# Fitting a minibinder to an Actinomycetota transcriptional regulator

The binder covers a mixed surface of helices, short strands and loops, where hydrophobic side chains lie among charged ones. This surface belongs to a transcriptional regulator from an Actinomycetota bacterium, and the sequence shown may be a single domain of it.

Target: MSDEYIKSLARLRGLRLAAGMTLKQVEIKSRGNWKSVVVGSYERGTRHLSLLKAVELCEFYGADISALGQFGESEVSQALVLDLRQLSKLRELPDEIVTITNRLASRITSKRGDRNGTVLSLRELDIETLEVGLGRSTGEVLELLKRRGLLLIERGLPLSH

Starting binder, 63 residues in four helices: SSAEFVRLLRRLQSPEVQRDRELARSALRRLIEAAGSPEQQYIALSVATAFQRYWRRRERARQ

Folding the sequences together gives this model.
């Protein structure tokens, strides 16, 4: 059991306490959807908390999953998502954006250990790396990636209104 | 599967799904379930966070 997972369980308990709820009140207010014994076992680590259950329980407390850890930073705008299969198809093009993006993607996937991935999130620092490598603004980088069909998520989700 | 993950990611970008909280919630559940790799899990969490914050803000504005 990882240190990050253990910290997430402590934060989960913190969300319940911040909501002013006992474990019994969680069960009552959820109309039985969340059993007090089950939530207690999540918090203690005696029952494995799946990703889906974590997301749903955070929603019940009026929070989002980032409250359980820093792996989903909200201040970094929603990750732009590269299509790595499309990038692989284009790897032979004598194209600056494709060449630099492949180098960046290879370095990131190596560091994150996702060697056979089909998607890759680009975080703020990754976008900055492309800007520097291409000598272009953020808008220009995004347009170049878009024209090559490399973006699976082109704008933040959900769209702001 | 990776194909299903990509399909759901695209579905979450449609205006129809973004306007309907229940459609978005259903698509998010399926996206998280389809996320098999650590990178897919990270992306799914990032998207879920954005939708949860968006809908929470809208609930406050209606109250």
């Amino acid at each position: 059991m990882s240190d990050e997972y253990i910290k997430s369980l402590a934060r989960l308990r913190g969300l319940r306490l911040a909501a002013g709820m006992t474990l019994k009140q969680v069960e009552i207010k959820s109309r039985g959807n969340w059993k007090s014994v089950v939530v207690g076992s999540y918090e203690r680590g005696t029952r494995h908390l799946s990703l889906l259950k974590a997301v749903e329980l955070c929603e019940f407390y009026g929070a989002d999953i980032s409250a359980l850890g820093q792996f989903g930073e909200s201040e970094v705008s929603q990750a732009l998502v590269l299509d790595l299969r499309q990038l692989s198809k284009l790897r032979e093009l004598p194209d600056e954006i494709v060449t630099i993006t492949n180098r960046l993607a290879s370095r990131i996937t190596s560091k994150r250990g996702d060697r056979n991935g089909t998607v890759l999130s680009l975080r703020e620092l990754d976008i900055e790396t492309l800007e520097v490598g291409l000598g272009r603004s953020t808008g220009e980088v995004l347009e170049l990636l878009k024209r090559r069909g490399l973006l699976l998520i082109e704008r933040g989700l959900p769209l702001s209104h | 599967s990776s194909a299903e993950f990509v399909r759901l990611l695209r579905r979450l970008q449609s205006p129809e799904v973004q306007r309907d909280r229940e459609l978005a919630r259903s698509a998010l559940r399926r996206l998280i379930e389809a996320a098999g790799s650590p990178e897919q899990q990270y992306i799914a969490l990032s998207v879920a966070t954005a939708f949860q914050r968006y809908w929470r803000r809208r609930e406050r504005a209606r109250q």

All structures and outcomes here are computed predictions, and none has been checked by experiment. Each mutant is made from the best design so far, called the baseline, and compared with it. Residues belong to the binder unless marked as the target's.

## Along the target's loops

What happens with Ala50Lys, in helix 4?

Prediction: The edit is probably harmful, and Ala50 stays. The alanine only grazes target Leu157 and Pro158. With lysine, the binder cannot be placed reliably on the target. A long, charged side chain may suit this spot poorly, but there are no dependable contacts to show it.

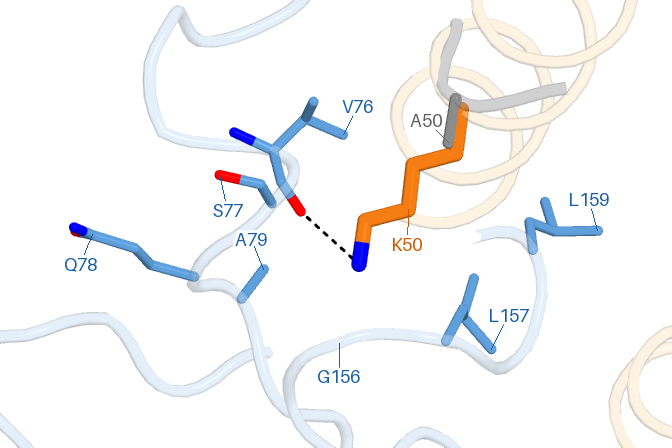
Ala50Lys, with the old side chain in gray, the new one in orange, and target residues including Val76 and Leu157 in blue. These views use one predicted model apiece and draw its polar contacts as dashes; the description keeps to bonds found in a majority of the models.

How does Leu23Glu in helix 3 fare together with Tyr54Arg in helix 4?

Prediction: The pair is predicted to be harmful and is dropped. Leu23 has no stable target contact, while Tyr54 rests against target Pro158. The mutant's position is uncertain. Losing a ring against proline could matter, as could charging a hydrophobic position, but the effects cannot be separated.

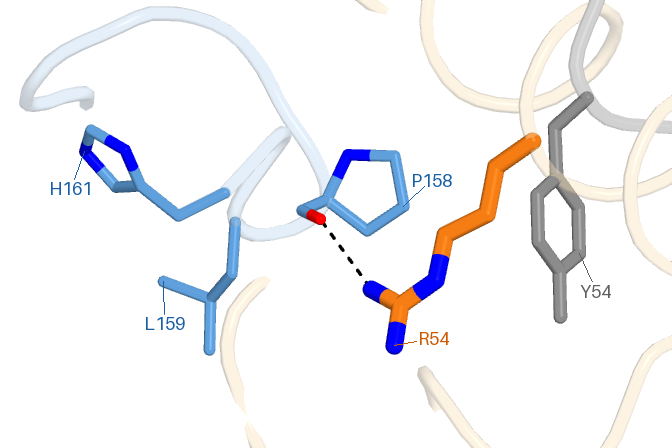
Tyr54Arg beside target Pro158, Leu159 and His161.

What about Ser2Ala in helix 1 with Gln41Leu in helix 4?

Prediction: These edits are expected to be harmful, so the baseline stands. Ser2 hydrogen-bonds to target Thr118, and Gln41 lies against target Leu51. Both replacements remove polar groups, but without a reliable model of the complex, neither can be singled out.

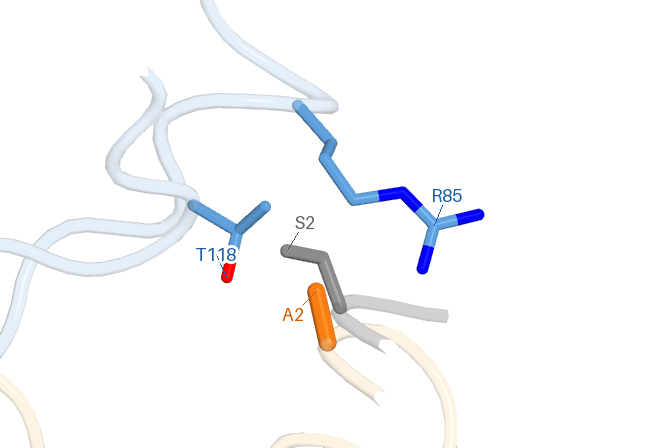
Ser2Ala beside target Arg85 and Thr118.

What does Ser46Ile do in helix 4?

Prediction: It is predicted to be helpful and joins the baseline. Serine only brushes target Gln78 and Ala79, whereas isoleucine packs against target Phe71. Covering that ring with a hydrophobic side chain plausibly outweighs losses elsewhere, including the salt bridge from Arg25 to target Glu59.

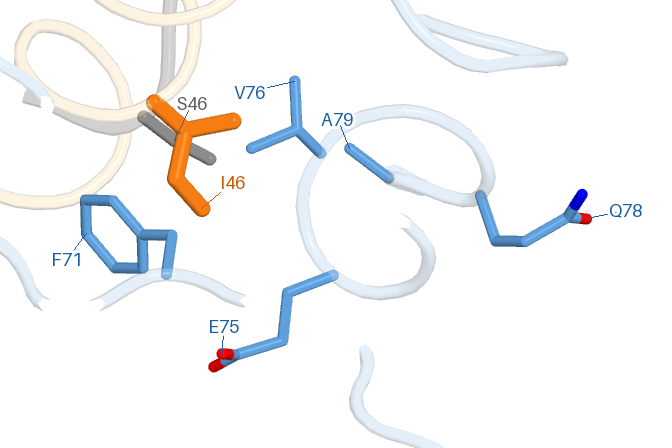
Ser46Ile with target Phe71, Gln78 and Ala79.

How does Gln18Tyr, in helix 2, compare?

Prediction: The edit should be harmless, but brings no clear gain and is not kept. Tyrosine retains the contact with target Pro158 and adds packing and a backbone hydrogen bond at target Leu159. Other contacts come and go, so the changes may cancel.

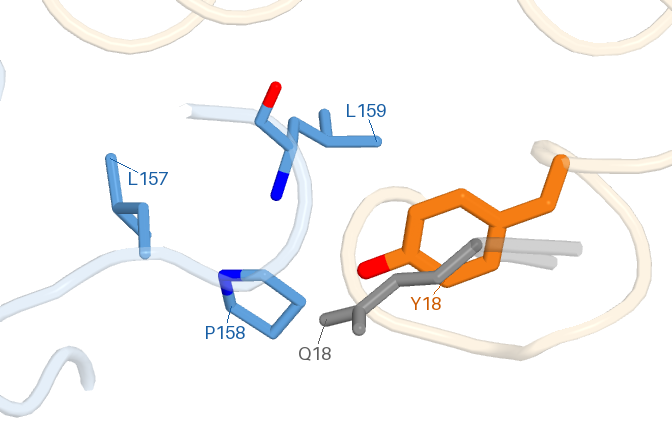
Gln18Tyr with target Leu157, Pro158 and Leu159.

## Hydrophobic patches on the target

What follows from Glu33Ile, in helix 3?

Prediction: A harmless, roughly neutral change is expected, and Glu33 stays. Isoleucine packs against target Leu52, which glutamate hardly reaches in this baseline. Arg56 meanwhile loses its salt bridge to target Asp64, possibly offsetting the gain.

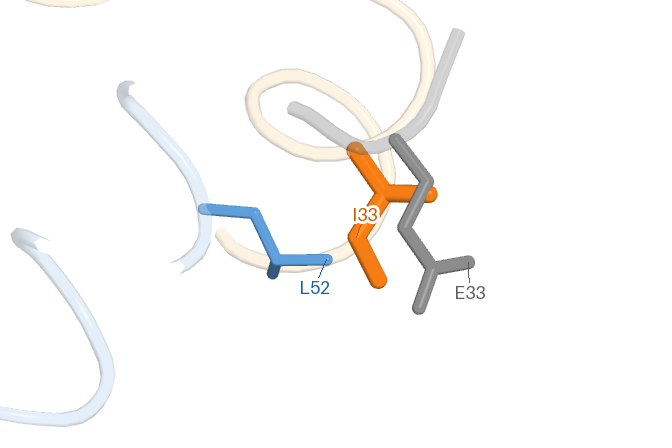
Glu33Ile next to target Leu52.

What is the effect of Ile43Val, in helix 4?

Prediction: This edit is predicted to be helpful and is carried forward. Isoleucine touches target Val81, Val119 and Ser121, while valine, one carbon smaller, keeps only the first. Nearby, Glu39 gains packing and a backbone hydrogen bond with target Asp114. The smaller side chain may let this end of the helix settle more closely.

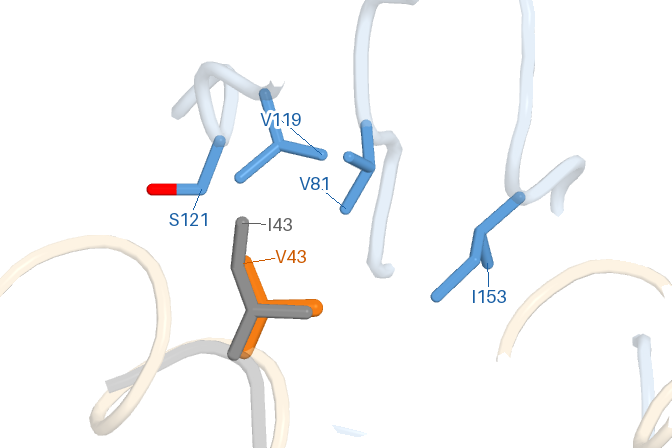
Ile43Val among target Val81, Val119 and Ser121.

And Val47Ala, one turn along the helix?

Prediction: It is expected to be very harmful, so Val47 remains. Both side chains only skim target Ile153, and the direct contacts do not explain the result. Glu39 loses its hold on target Asp114, hinting that valine helps position the helix.

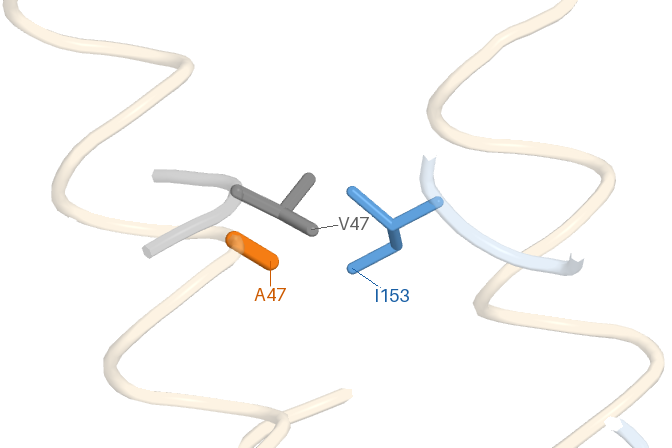
Val47Ala near target Ile153.

## Around the target's strands and acidic patches

What happens when helix 4 takes both Tyr42Arg and Ala50His?

Prediction: Together they are predicted to be helpful, and both enter the baseline. Tyr42 packs against target Phe71, Ser121 and Arg123. Arginine instead forms a salt bridge to target Glu75 and a hydrogen bond to target Ser121, despite the like charge of target Arg123 nearby. Where alanine makes little contact, His50 packs against target Val76 and Leu157 and hydrogen-bonds to both backbones. Its compact polar ring may fit where lysine seemingly does not, though the baselines differ and neither edit is tested alone.

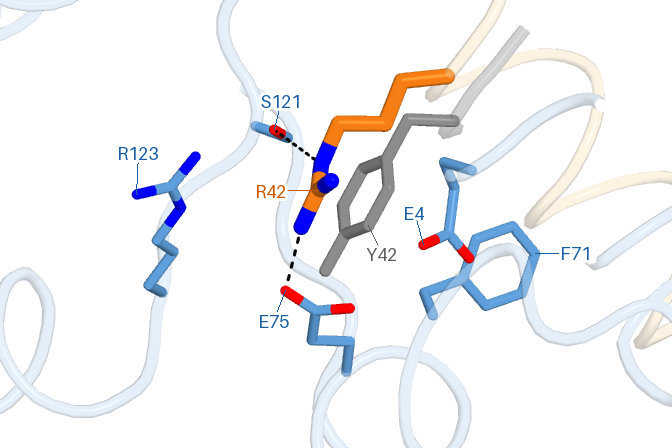
Tyr42Arg with target Phe71, Glu75, Ser121 and Arg123.

How does Val6Ile fare in helix 1?

Prediction: The edit is expected to be harmful and is set aside. Isoleucine turns glancing contacts with target Val119 and Leu152 into real packing. However, Arg10 leaves target Leu152, Arg42 loses target Glu75, and Ile46 loses target Phe71. The local gain may come at the expense of the wider fit.

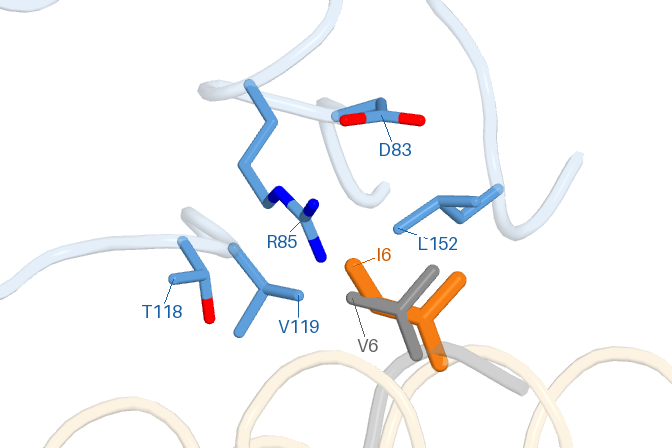
Val6Ile beside target Val119 and Leu152.

What does Arg56Phe do, late in helix 4?

Prediction: A strongly harmful effect is predicted, and Arg56 stays. Arginine touches target Ala63 and forms a salt bridge with target Asp64. Phenylalanine touches target Glu59, Gly62 and Ala63 but cannot pair with a charge. On this acidic patch, extra packing seems a poor substitute.

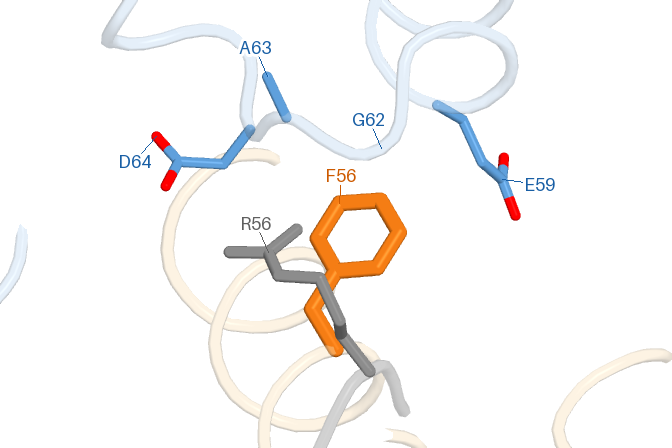
Arg56Phe with target Glu59, Gly62, Ala63 and Asp64.

What if Val6Ile comes with Gln13Ser, also in helix 1?

Prediction: The pair is predicted to be harmless, about level with the baseline, and is not adopted. Ile6 now lies against target Thr118. Ser13 touches target Pro158 and Ser160, giving up glutamine's hydrogen bond to the backbone of target Leu152 and its packing against target Leu157. Since Val6Ile alone does worse, serine appears to compensate, perhaps by letting the helix shift.

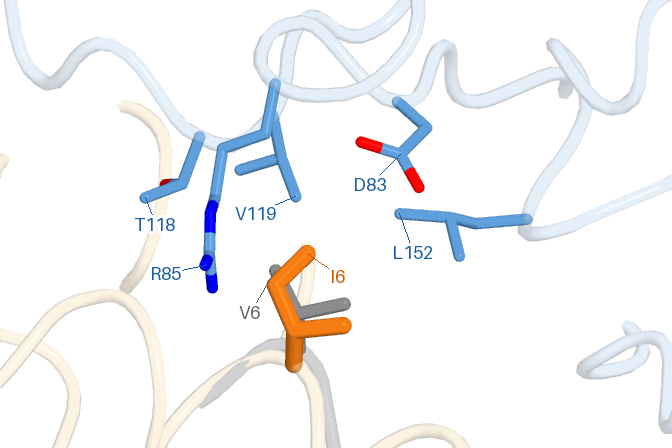
Val6Ile near target Thr118, Val119 and Leu152.

How does Ser2Asp combine with Arg56Phe?

Prediction: This combination is expected to be very harmful and is discarded. Aspartate touches target Thr118 just as serine does, while Phe56 again gives up the salt bridge to target Asp64. Arg56Phe is costly enough alone to account for the result, and Ser2Asp offers no evident rescue.

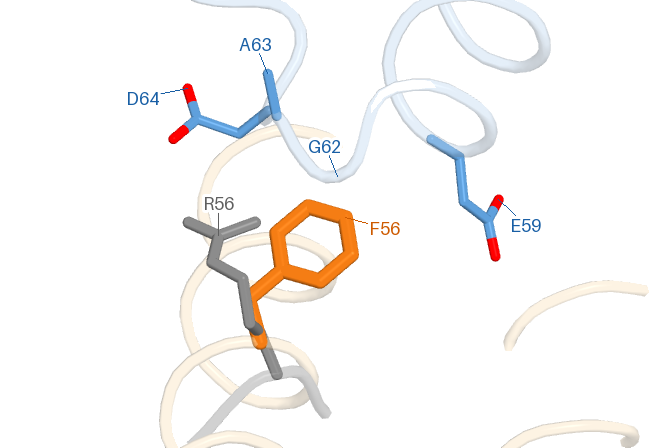
Arg56Phe near target Glu59, Ala63 and Asp64.

## The target's Leu51 helix and Asp64 loop

What comes of Ile32Phe, in helix 3?

Prediction: It is predicted to be harmful, so Ile32 is retained. Both side chains pack against target Leu51, Leu52 and Val55, so the ring finds no new partner. Arg29 loses its salt bridge to target Glu56, suggesting that the added bulk disturbs its neighbors.

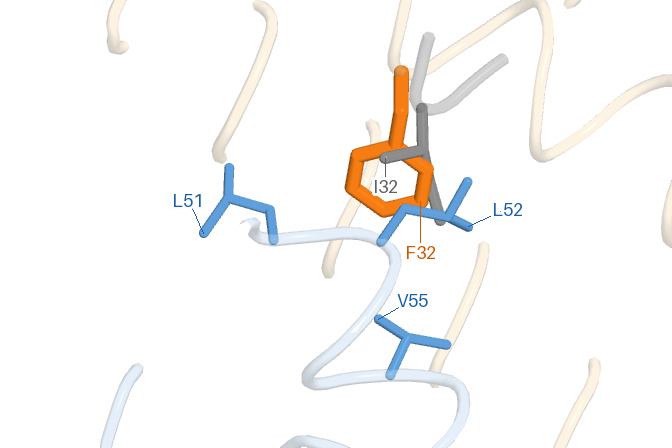
Ile32Phe against target Leu51, Leu52 and Val55.

And Ile32Phe together with Leu45Tyr in helix 4?

Prediction: The two are expected to be strongly harmful, and neither is kept. Phe32 now reaches only target Leu51. Tyr45 keeps leucine's contacts with target Ile65 and Phe71 but trades target Gln70 for that same Leu51. Two large rings may crowd one patch.

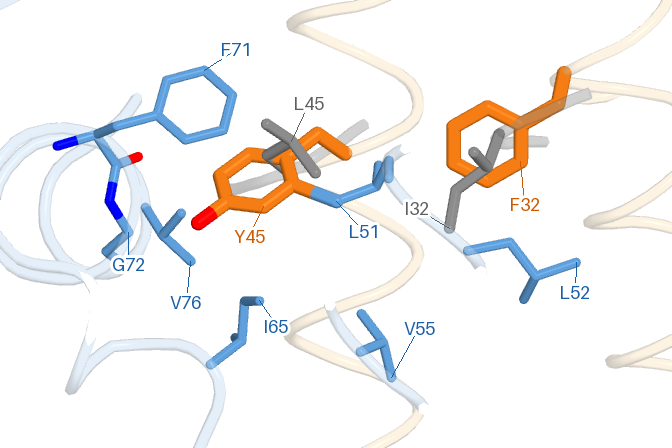
Leu45Tyr and Ile32Phe with target Leu51, Ile65 and Phe71.

What does Arg53His change in helix 4?

Prediction: The edit is predicted to be very harmful and is dropped. Arginine forms salt bridges with target Asp64 and Glu73 and a hydrogen bond with target Ser66. Histidine, shorter and mostly uncharged, holds no stable contact, probably because it lacks both reach and charge.

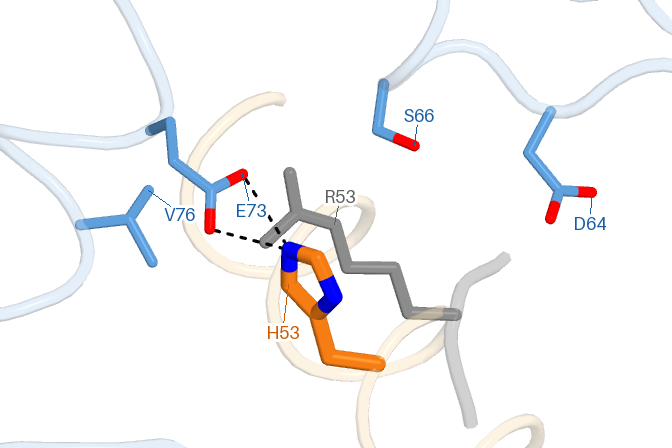
Arg53His with target Asp64, Ser66 and Glu73.

How does Arg53Lys compare with the baseline?

Prediction: It too is expected to be very harmful, and Arg53 stays. Lysine still touches target Asp64 but makes neither the salt bridges nor the hydrogen bond. Positive charge alone seems insufficient: arginine's broad guanidinium group can engage several partners more readily than a single amine.

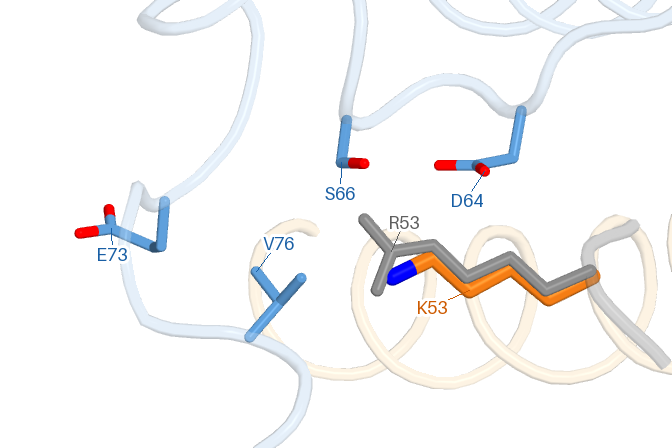
Arg53Lys beside target Asp64, Ser66 and Glu73.

What happens with Gln41Tyr, early in helix 4?

Prediction: A strongly harmful result is predicted, leaving Gln41 in place. Either residue packs against target Leu51, but with tyrosine, Ile46 loses target Phe71. The ring may displace the helix, although the contacts do not fully explain so large an effect.

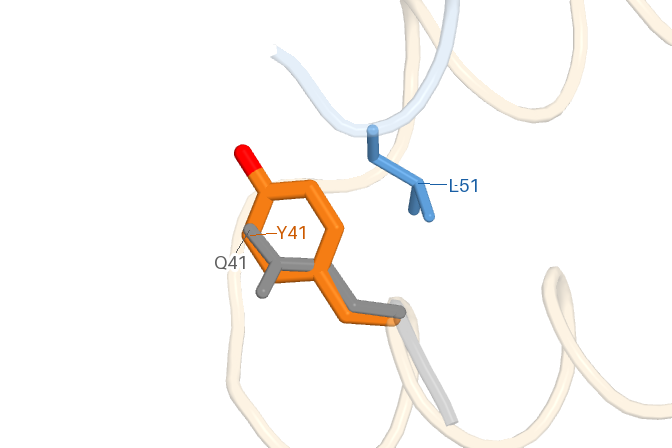
Gln41Tyr next to target Leu51.

What is the effect of Arg53Asp?

Prediction: This edit is predicted to be very harmful, and the baseline is unchanged. Aspartate keeps none of arginine's contacts, and its negative charge is probably repelled by target Asp64 and Glu73. Salt bridges also rearrange elsewhere, with Arg21 and Arg25 both losing target Glu59.

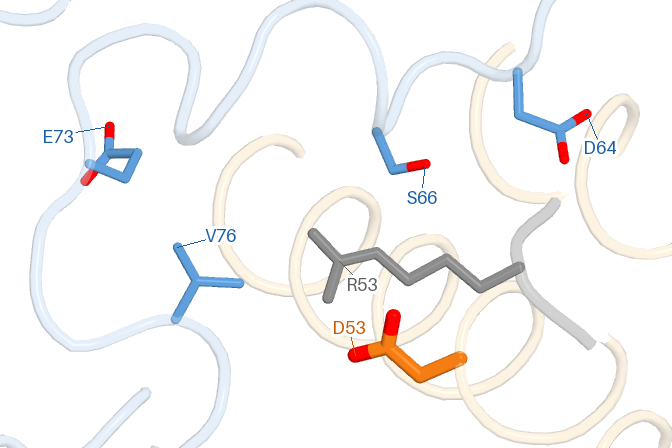
Arg53Asp near target Asp64, Ser66 and Glu73.

## The whole interface

The best design carries Tyr42Arg, Ile43Val, Ser46Ile and Ala50His, and is predicted to be far better than the start, with a confidently modelled interface.

Final binder: SSAEFVRLLRRLQSPEVQRDRELARSALRRLIEAAGSPEQQRVALIVATHFQRYWRRRERARQ

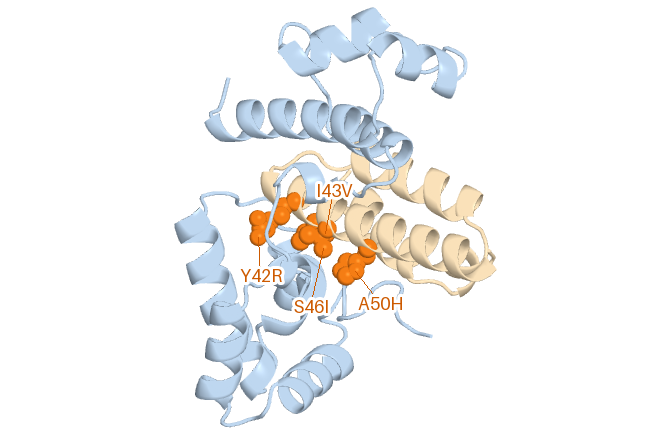
The final complex, with the target in pale blue, the binder in pale orange, and side chains that differ from the start as orange spheres.

The predictions favor a binder whose helix 4 carries most of the interface. Arginine is preferred at positions 53 and 56, facing the acidic patch around target Asp64. Hydrophobic side chains need a suitable size: isoleucine at 46 against target Phe71, valine at 43 against target Val81, valine at 47, and isoleucine at 32 in helix 3. Arg42 and His50 are favored as a pair, supplying a salt bridge and hydrogen bonds to the target's backbone. Glu39 bonds to target Arg112 and Ser121, though no mutant tests it.

The predictions argue against aromatic rings at 32, 41 and 56, against shrinking Val47 to alanine, against Val6Ile alone, and probably against lysine at 50. Histidine, aspartate and even lysine are poor replacements for Arg53. Extra packing is not reliably rewarded, especially when it costs an existing salt bridge.